Biochemist: The target is the cyanobacterial small ribosomal subunit protein bS20: MANNNSAKKRIQIAERNRIQNRTYKSAMRTLMKRCFEACGAYSEKPSEDAKKDIQNSMNDAFSKIDKAVKTGVLHRNTGANQKSRLTSVVKKTIEPVVK

The starting binder is a nanobody: QVQLQESGGGLVQAGGSLRLSCTTSGRTDILVRVSWFRQAPGEEREFVGAIVIEFDITDYADSVKGRFTISRDNAKNTFYLQMNSLKTEDTAVYYCAAAEYPGGYNPRNPPYWGQGTQVTVSS

Backbone model:
């Protein structure tokens, strides 16, 4: 093949991108679980301290999303959607629609 | 109200597989989390696993990790517990439960429960 070095470079780039994406997904799953655990604690025993724990864990997740968008790991529309979904879950926990 | 109904229980030999279903109905739009619990005779009800619906994020008790998998259909009305590599200690009544919040592994928290389905694993 006339350009074997170009093909090798593309393989290396693809592997780096795959690793970066898997690393983001793993870290994001951990941050989301932490936030969900804080939501559970608030639901069991509502308090201002428990609400602050939710807010702190949500801020950590938002920061990771923002960094992923800035570095190109995540498209900005995907980042906005993840933030919106997390906000909705937190809002349901703090302000439940009970009927 | 939300109603939950489990199905798919039965008798299976150790090492085998079984898939349980949990069908949800009623005000399912308010649900955030579906959980599976189990209770063997004379024991306290224990957490098996859960899924947070919007994110499809799952978590499992250590005793079932790698053997059990929670999933749902595209319509979000049916949730599955795939149980592989079953052991005699998995014998229990299995319950699905649902909540309007994503966290909490405390069995007393979910407001909605199914009636349970018996799983018996023979050696």
């Amino acid at each position: 093949m006339a350009n074997n070095n170009s093909a090798k470079k593309r393989i290396q780039i693809a592997e780096r991108n795959r690793i970066q994406n898997r690393t983001y997904k793993s870290a994001m799953r951990t941050l989301m679980k932490r936030c969900f655990e804080a939501c559970g604690a608030y639901s069991e025993k509502p308090s201002e301290d428990a609400k602050k724990d939710i807010q702190n864990s949500m801020n950590d997740a938002f920061s990771k999303i923002d960094k992923a968008v800035k570095t190109g790991v995540l498209h900005r529309n995907t980042g906005a959607n993840q933030k919106s979904r997390l906000t909705s879950v937190v809002k349901k926990t703090i302000e439940p629609v009970v009927k | 109200q939300v109603q939950l109904q489990e199905s798919g229980g039965g008798l299976v030999q150790a090492g085998g597989s079984l898939r349980l279903s949990c069908t949800t109905s009623g005000r399912t739009d308010i649900l955030v989390r579906v959980s599976w619990f189990r209770q063997a005779p004379g024991e306290e009800r224990e957490f098996v696993g859960a899924i947070v619906i919007e994110f499809d994020i799952t978590d499992y008790a250590d005793s079932v990790k790698g053997r059990f998998t929670i999933s749902r259909d595209n319509a979000k009305n049916t949730f599955y517990l795939q149980m592989n590599s079953l052991k005699t200690e998995d014998t229990a009544v299995y319950y699905c439960a649902a909540a309007e919040y994503p966290g909490g592994y405390n069995p007393r928290n979910p407001p909605y429960w199914g009636q349970g389905t018996q799983v018996t694993v023979s050696s």

Where do they meet?

Structural biologist: On a helical face of the target, where hydrophobic Met32, Phe36, Cys39, Leu86 and Val89 lie among polar and charged residues such as Arg29, Lys33, Glu37, Ser43, Glu44 and Arg85. The binder reaches it with CDR2 and CDR3. Numbering is sequential along each chain, with no antibody scheme. All the structures and interface effects here are computed, not measured.

Biochemist: What does R27Q do in the binder's CDR1?

Structural biologist: Arg27 has no consistent contact with the target. The mutation is predicted to destabilize the complex. The mutant has no reliable pose, and the contacts don't explain why.

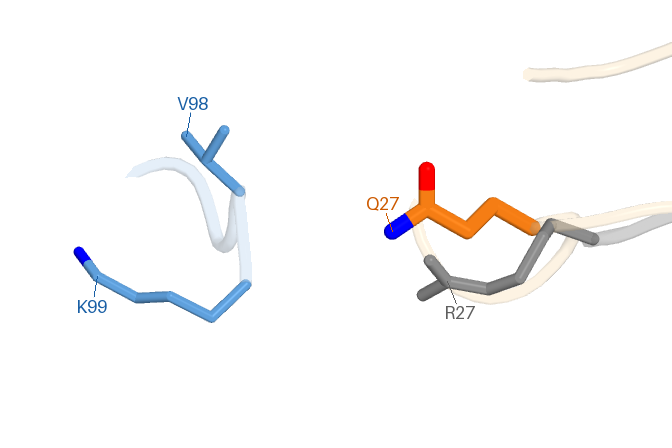
R27Q near target Val98 and Lys99, with the old side chain gray, the new one orange and target residues blue. These views use one predicted model apiece and draw its polar contacts as dashes; some don't hold up in repeat predictions, and the text doesn't count them.

Biochemist: And G103S, in CDR3?

Structural biologist: Gly103 grazes target Phe36 and Gly40. Serine is predicted to destabilize the complex relative to the start. Its placement is uncertain, but the loop may need glycine's small size or flexibility.

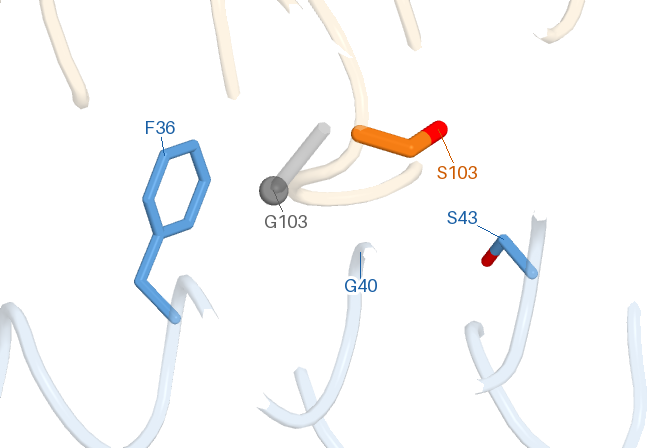
G103S with target Phe36, Gly40 and Ser43.

Biochemist: What about E100L, in the same loop?

Structural biologist: Glu100 makes no lasting target contact. Leucine is predicted to be destabilizing, and there is no dependable pose to suggest a reason.

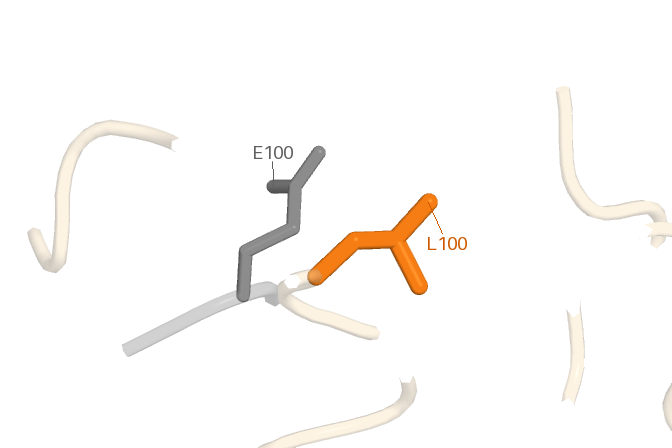
E100L laid onto the earlier design's pose, with no target residue close enough to draw.

Biochemist: How does F55Y/T58G fare in CDR2?

Structural biologist: Phe55 nestles against target Met32, Phe36, Arg85, Leu86 and Val89, while Thr58 has a backbone hydrogen bond with target Arg29. The pair is predicted to destabilize the complex, and the binding mode becomes unclear. Burying a hydroxyl or loosening the backbone could each be costly, but their effects can't be separated.

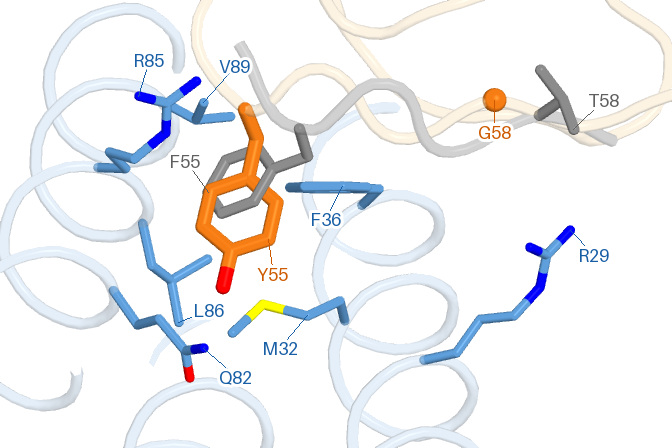
F55Y/T58G with target Arg29, Met32, Phe36, Gln82, Arg85, Leu86 and Val89.

Biochemist: And F55L/E100D?

Structural biologist: That changes the same well-packed Phe55 and the noncontacting Glu100. Destabilization is predicted, again without a trustworthy pose. Leucine may fill the hydrophobic patch less fully, though the aspartate could also contribute.

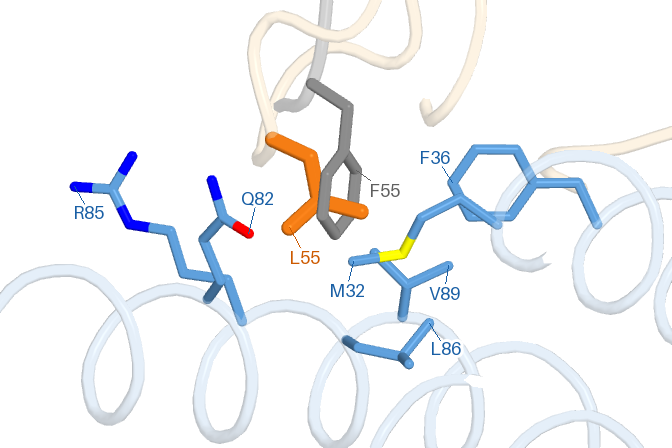
F55L with target Met32, Phe36, Gln82, Arg85, Leu86 and Val89.

Biochemist: What happens with Y101G?

Structural biologist: Tyr101 in CDR3 rests against target Ser43. Removing its side chain is predicted to destabilize the complex, so the start remains the running best. The mutant can't be placed reliably; lost packing or a floppier loop are possible causes.

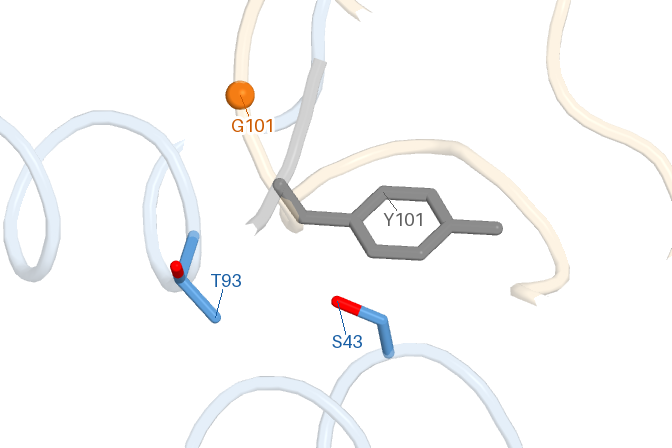
Y101G with target Ser43 and Thr93.

Biochemist: What about D59F, in CDR2?

Structural biologist: Asp59 forms a salt bridge with target Lys33, but also sits near the negative charge of target Glu37. The mutation is predicted to stabilize the complex greatly, and this becomes the running best. Phe59 packs against target Lys33, Phe36 and Glu37, while binder Tyr101 leaves target Ser43.

The ring probably relieves charge repulsion while covering the target's aromatic ring and the carbon stretches of its charged side chains. An exposed salt bridge can be worth little when a like charge sits beside it.

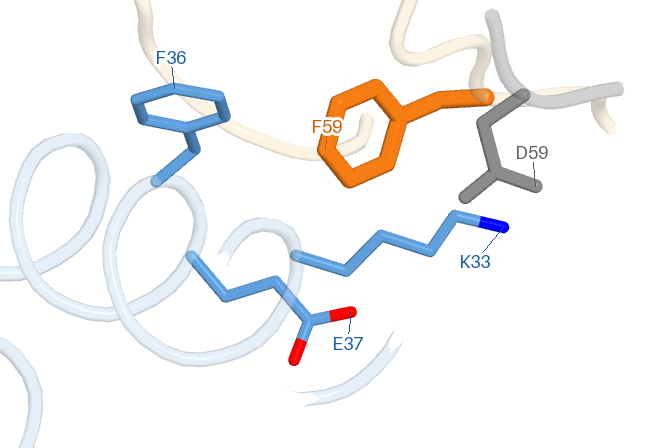
D59F with target Lys33, Phe36 and Glu37.

Biochemist: On that background, what does E100A/P110Y do?

Structural biologist: Both are in CDR3, where Glu100 now brushes target Lys92 and Pro110 has no regular partner on the target. Together they are predicted to stabilize the complex, and both join the running best. Ala100 still only brushes Lys92, and Tyr110 makes no persistent contact, but binder Tyr105 gains a hydrogen bond to target Glu37. That suggests an indirect effect on loop shape, which I can't assign to either mutation alone.

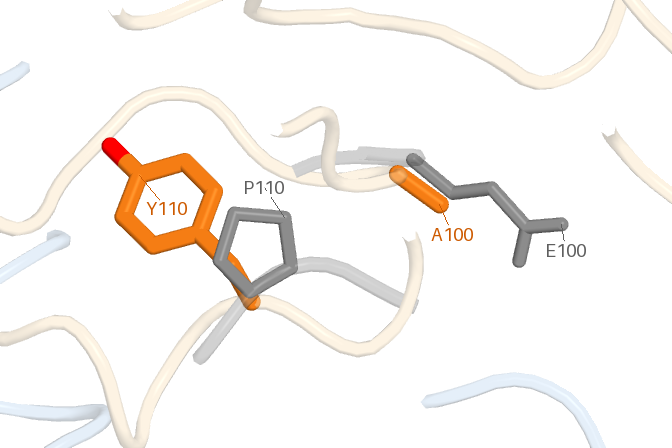
E100A/P110Y, with no target residue near enough to draw.

Biochemist: And V52I, in CDR2?

Structural biologist: Val52 lies against target Phe36. Predicted stability is about the same, so valine stays. Isoleucine keeps that contact, though binder Tyr105 stops packing against target Glu37. Either branched hydrophobic side chain seems adequate.

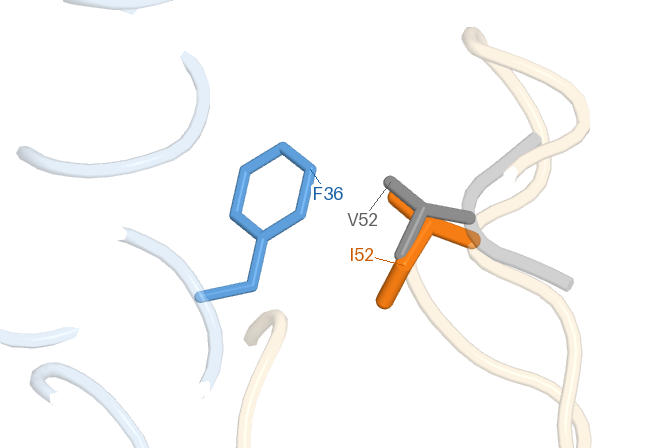
V52I with target Phe36.

Biochemist: What about E54G/G103K?

Structural biologist: Glu54 in CDR2 leans on target Arg85, and Gly103 skims target Phe36, Cys39 and Gly40. This pair is predicted to destabilize the complex. Gly54 makes a backbone hydrogen bond to Arg85, and Lys103 lightly meets target Gly40 and Ser43. Binder Pro102 gains a backbone hydrogen bond to Ser43 but leaves Phe36, and binder Tyr105 loses its packing with target Glu37. The lost packing may outweigh the new bonds, with either mutation responsible.

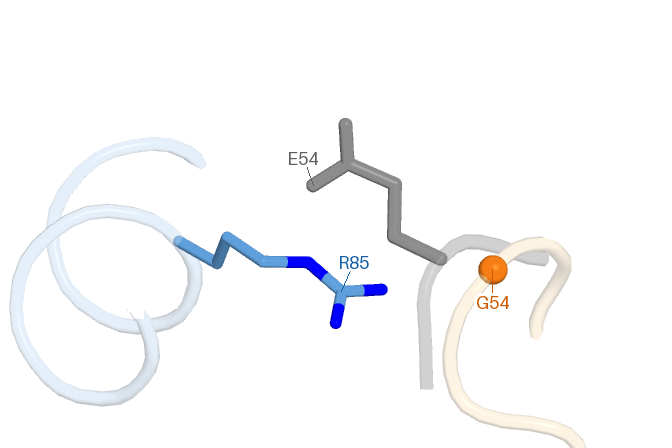
E54G with target Arg85.

Biochemist: How does P102I compare?

Structural biologist: Pro102 in CDR3 sits against target Phe36, Cys39 and Val89. Isoleucine is predicted to stabilize the complex and is carried into the running best. It keeps those contacts and adds backbone hydrogen bonds to target Ser43 and Thr93. Replacing proline frees the backbone and supplies an amide hydrogen, which plausibly lets the loop form these bonds while still covering the hydrophobic patch.

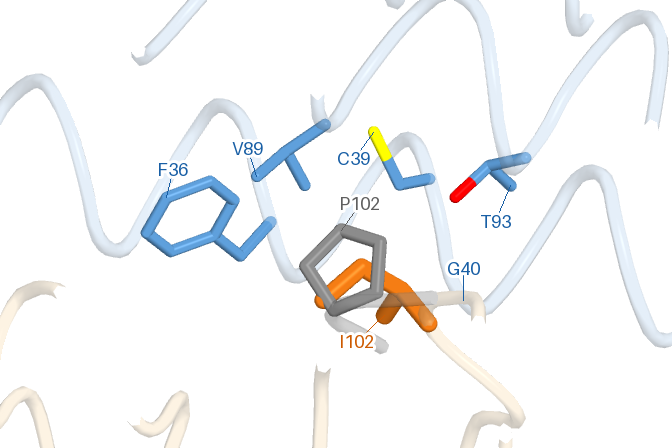
P102I with target Phe36, Cys39, Gly40, Val89 and Thr93.

Biochemist: And I102F at that position?

Structural biologist: Ile102 has the packing and backbone bonds just described. Phenylalanine is predicted to destabilize the complex severely. It retains the bonds and touches target Phe36, Cys39, Gly40 and Thr93, but no longer Val89. Binder Tyr101 also loses its packing with target Thr93, and binder Tyr105 its hydrogen bond to target Glu37. The ring is probably too bulky to fit without shifting its neighbors.

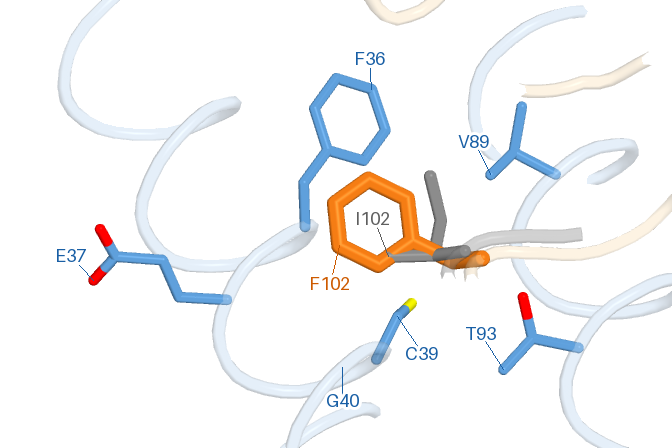
I102F with target Phe36, Glu37, Cys39, Gly40, Val89 and Thr93.

Biochemist: What does G103Y do?

Structural biologist: In the running best, Gly103 just reaches target Ser43 and Glu44. A large destabilization is predicted. Tyrosine packs against Ser43, but binder Val32 loses its packing with target Val89, as does binder Asn106 with Glu44. Making room for the ring seems to disturb the wider interface.

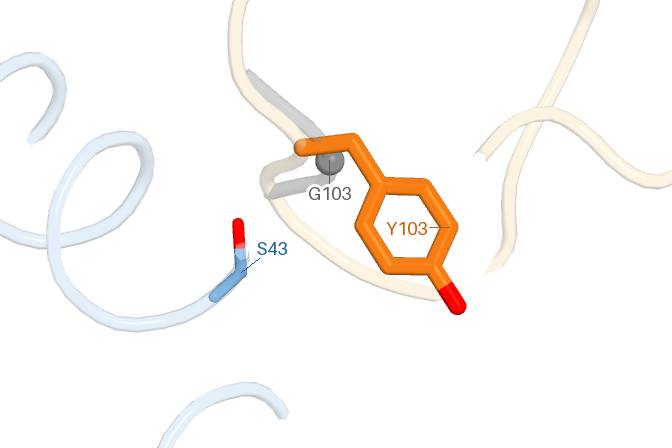
G103Y with target Ser43.

Biochemist: And D56N, back in CDR2?

Structural biologist: Asp56 has a backbone hydrogen bond with target Arg29. The mutation is predicted to leave stability essentially unchanged and isn't kept. Asn56 only grazes Arg29, suggesting that neither the bond nor the negative charge contributes much.

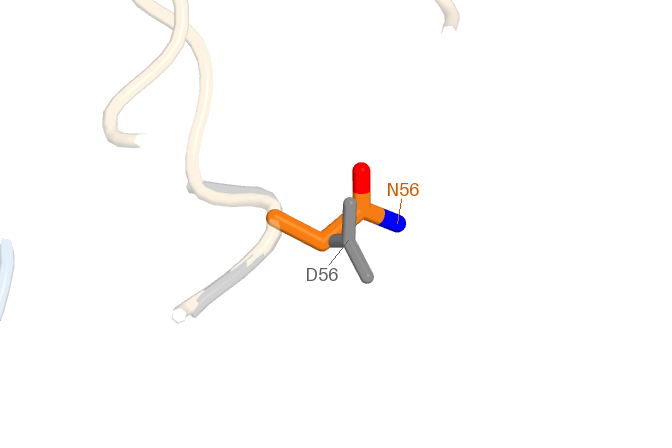
D56N, with no target residue close enough to show.

Biochemist: What about N106Y, in CDR3?

Structural biologist: Asn106 packs against target Glu44 and has a backbone hydrogen bond with it. Tyrosine is predicted to destabilize the complex. It keeps the packing without the bond, while Glu44 gains a backbone hydrogen bond with binder Gly104 and a salt bridge with binder Arg108. However, binder Glu54 and Ile102 lose backbone bonds to target Arg85 and Ser43, respectively, and binder Tyr101 leaves target Thr93. The rearrangement apparently costs more than it returns.

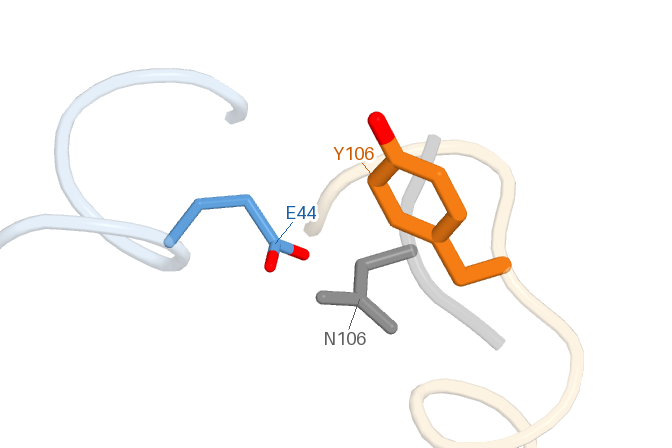
N106Y with target Glu44.

Biochemist: How does F59Y fare?

Structural biologist: Phe59 covers target Lys33, Phe36 and Glu37. Predicted stability hardly moves, so phenylalanine stays. Tyrosine packs against Lys33 and Glu37 and hydrogen-bonds to the Lys33 backbone, perhaps offsetting its lost packing with Phe36.

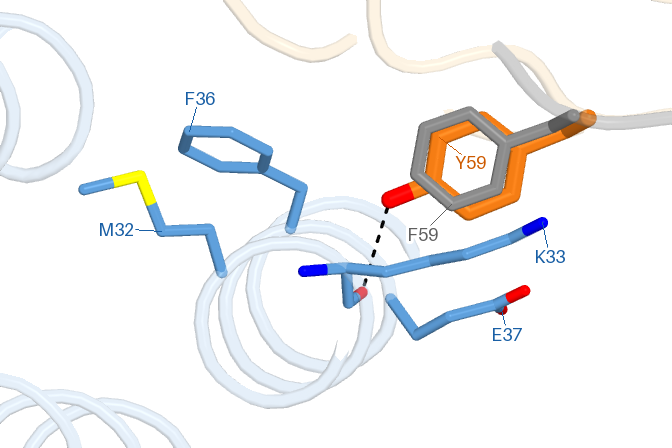
F59Y with target Met32, Lys33, Phe36 and Glu37.

Biochemist: And N106S?

Structural biologist: This again replaces the asparagine that engages target Glu44. It is predicted to destabilize the complex strongly. Ser106 holds no steady contact, although binder Arg108 and Asn109 take up polar interactions with Glu44. Binder Tyr101 leaves target Thr93, and binder Ile102 and Tyr105 lose hydrogen bonds to target Ser43 and Glu37, respectively. Since both a larger and a smaller residue do worse, asparagine's particular geometry may help position CDR3.

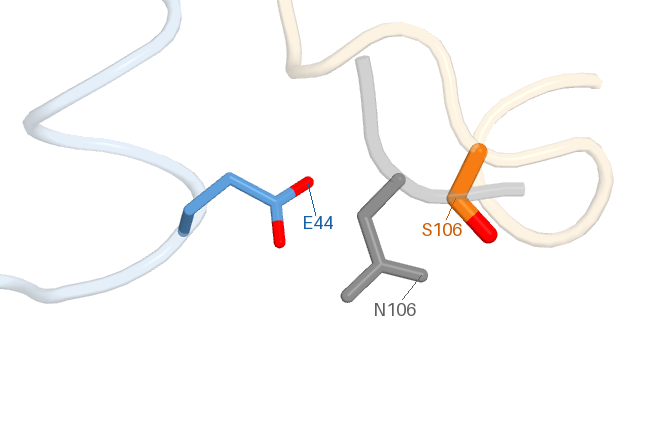
N106S with target Glu44.

Biochemist: What does G103K do by itself?

Structural biologist: Gly103 has only glancing contact with target Ser43 and Glu44. Lysine is predicted to destabilize the complex greatly. It packs against Ser43, and binder Asn109 gains a hydrogen bond to Glu44. But binder Tyr105 loses its bonds to target Glu37 and Glu44, and binder Tyr101 leaves target Thr93. Serine, tyrosine and lysine are all unfavorable here, which points to a need for glycine's compactness or backbone freedom.

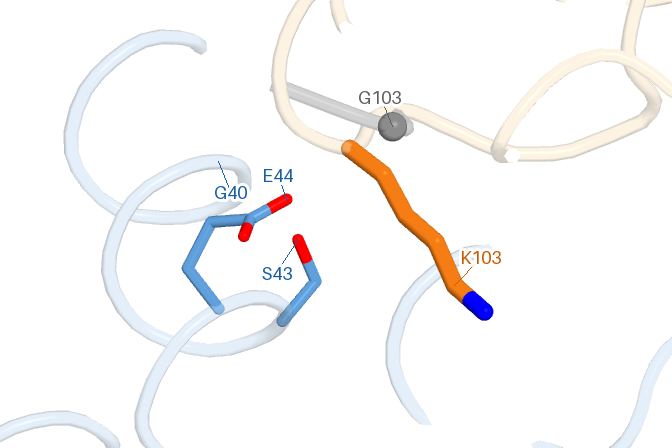
G103K with target Gly40, Ser43 and Glu44.

Biochemist: And Y105R, in CDR3?

Structural biologist: Tyr105 packs against and hydrogen-bonds to target Glu37, with a backbone bond to target Glu44. The mutation is predicted to be roughly neutral, so the running best is unchanged. Arginine keeps the backbone bond and forms a salt bridge with Glu37, apparently an even exchange.

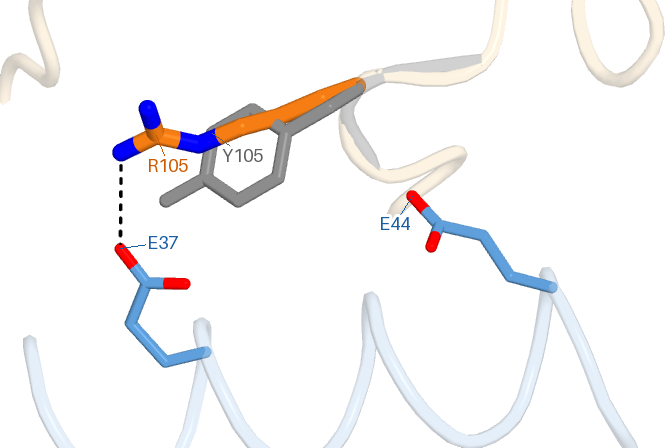
Y105R with target Glu37 and Glu44.

Biochemist: Which design ranks highest overall?

Structural biologist: The D59F/E100A/P102I/P110Y mutant, which has a confidently modelled interface and is predicted to form a far more stable complex than the start: QVQLQESGGGLVQAGGSLRLSCTTSGRTDILVRVSWFRQAPGEEREFVGAIVIEFDITFYADSVKGRFTISRDNAKNTFYLQMNSLKTEDTAVYYCAAAAYIGGYNPRNYPYWGQGTQVTVSS

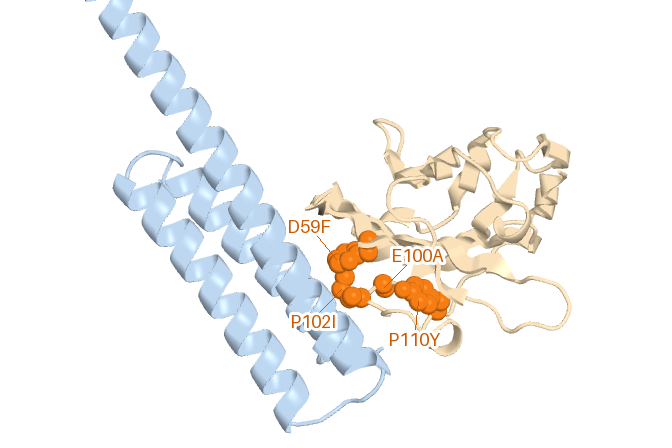
The whole final complex, with the target pale blue, the binder pale orange and the side chains of D59F/E100A/P102I/P110Y as orange spheres.

Biochemist: So what does this target want from a binder?

Structural biologist: The predictions favor hydrophobic coverage around target Phe36 from both loops. In CDR2, that means phenylalanine or tyrosine at 59 and valine or isoleucine at 52, alongside the packing of Phe55 and Ile57. The evidence for Phe55 comes only from double mutants, and that for Ile57 only from contacts.

In CDR3, they favor isoleucine at 102, where the side chain packs and the backbone bonds to target Ser43 and Thr93. They also favor keeping Tyr101, Gly103 and Asn106, with tyrosine or arginine at 105 to engage target Glu37. Binder Ala100 and Tyr110 help as a pair, probably indirectly.

They disfavor aspartate at binder position 59 beside target Glu37, a bulky ring at 102, a side chain at 103, and tyrosine or serine at 106. A new local contact is expected to help little if the rest of CDR3 loses its hold.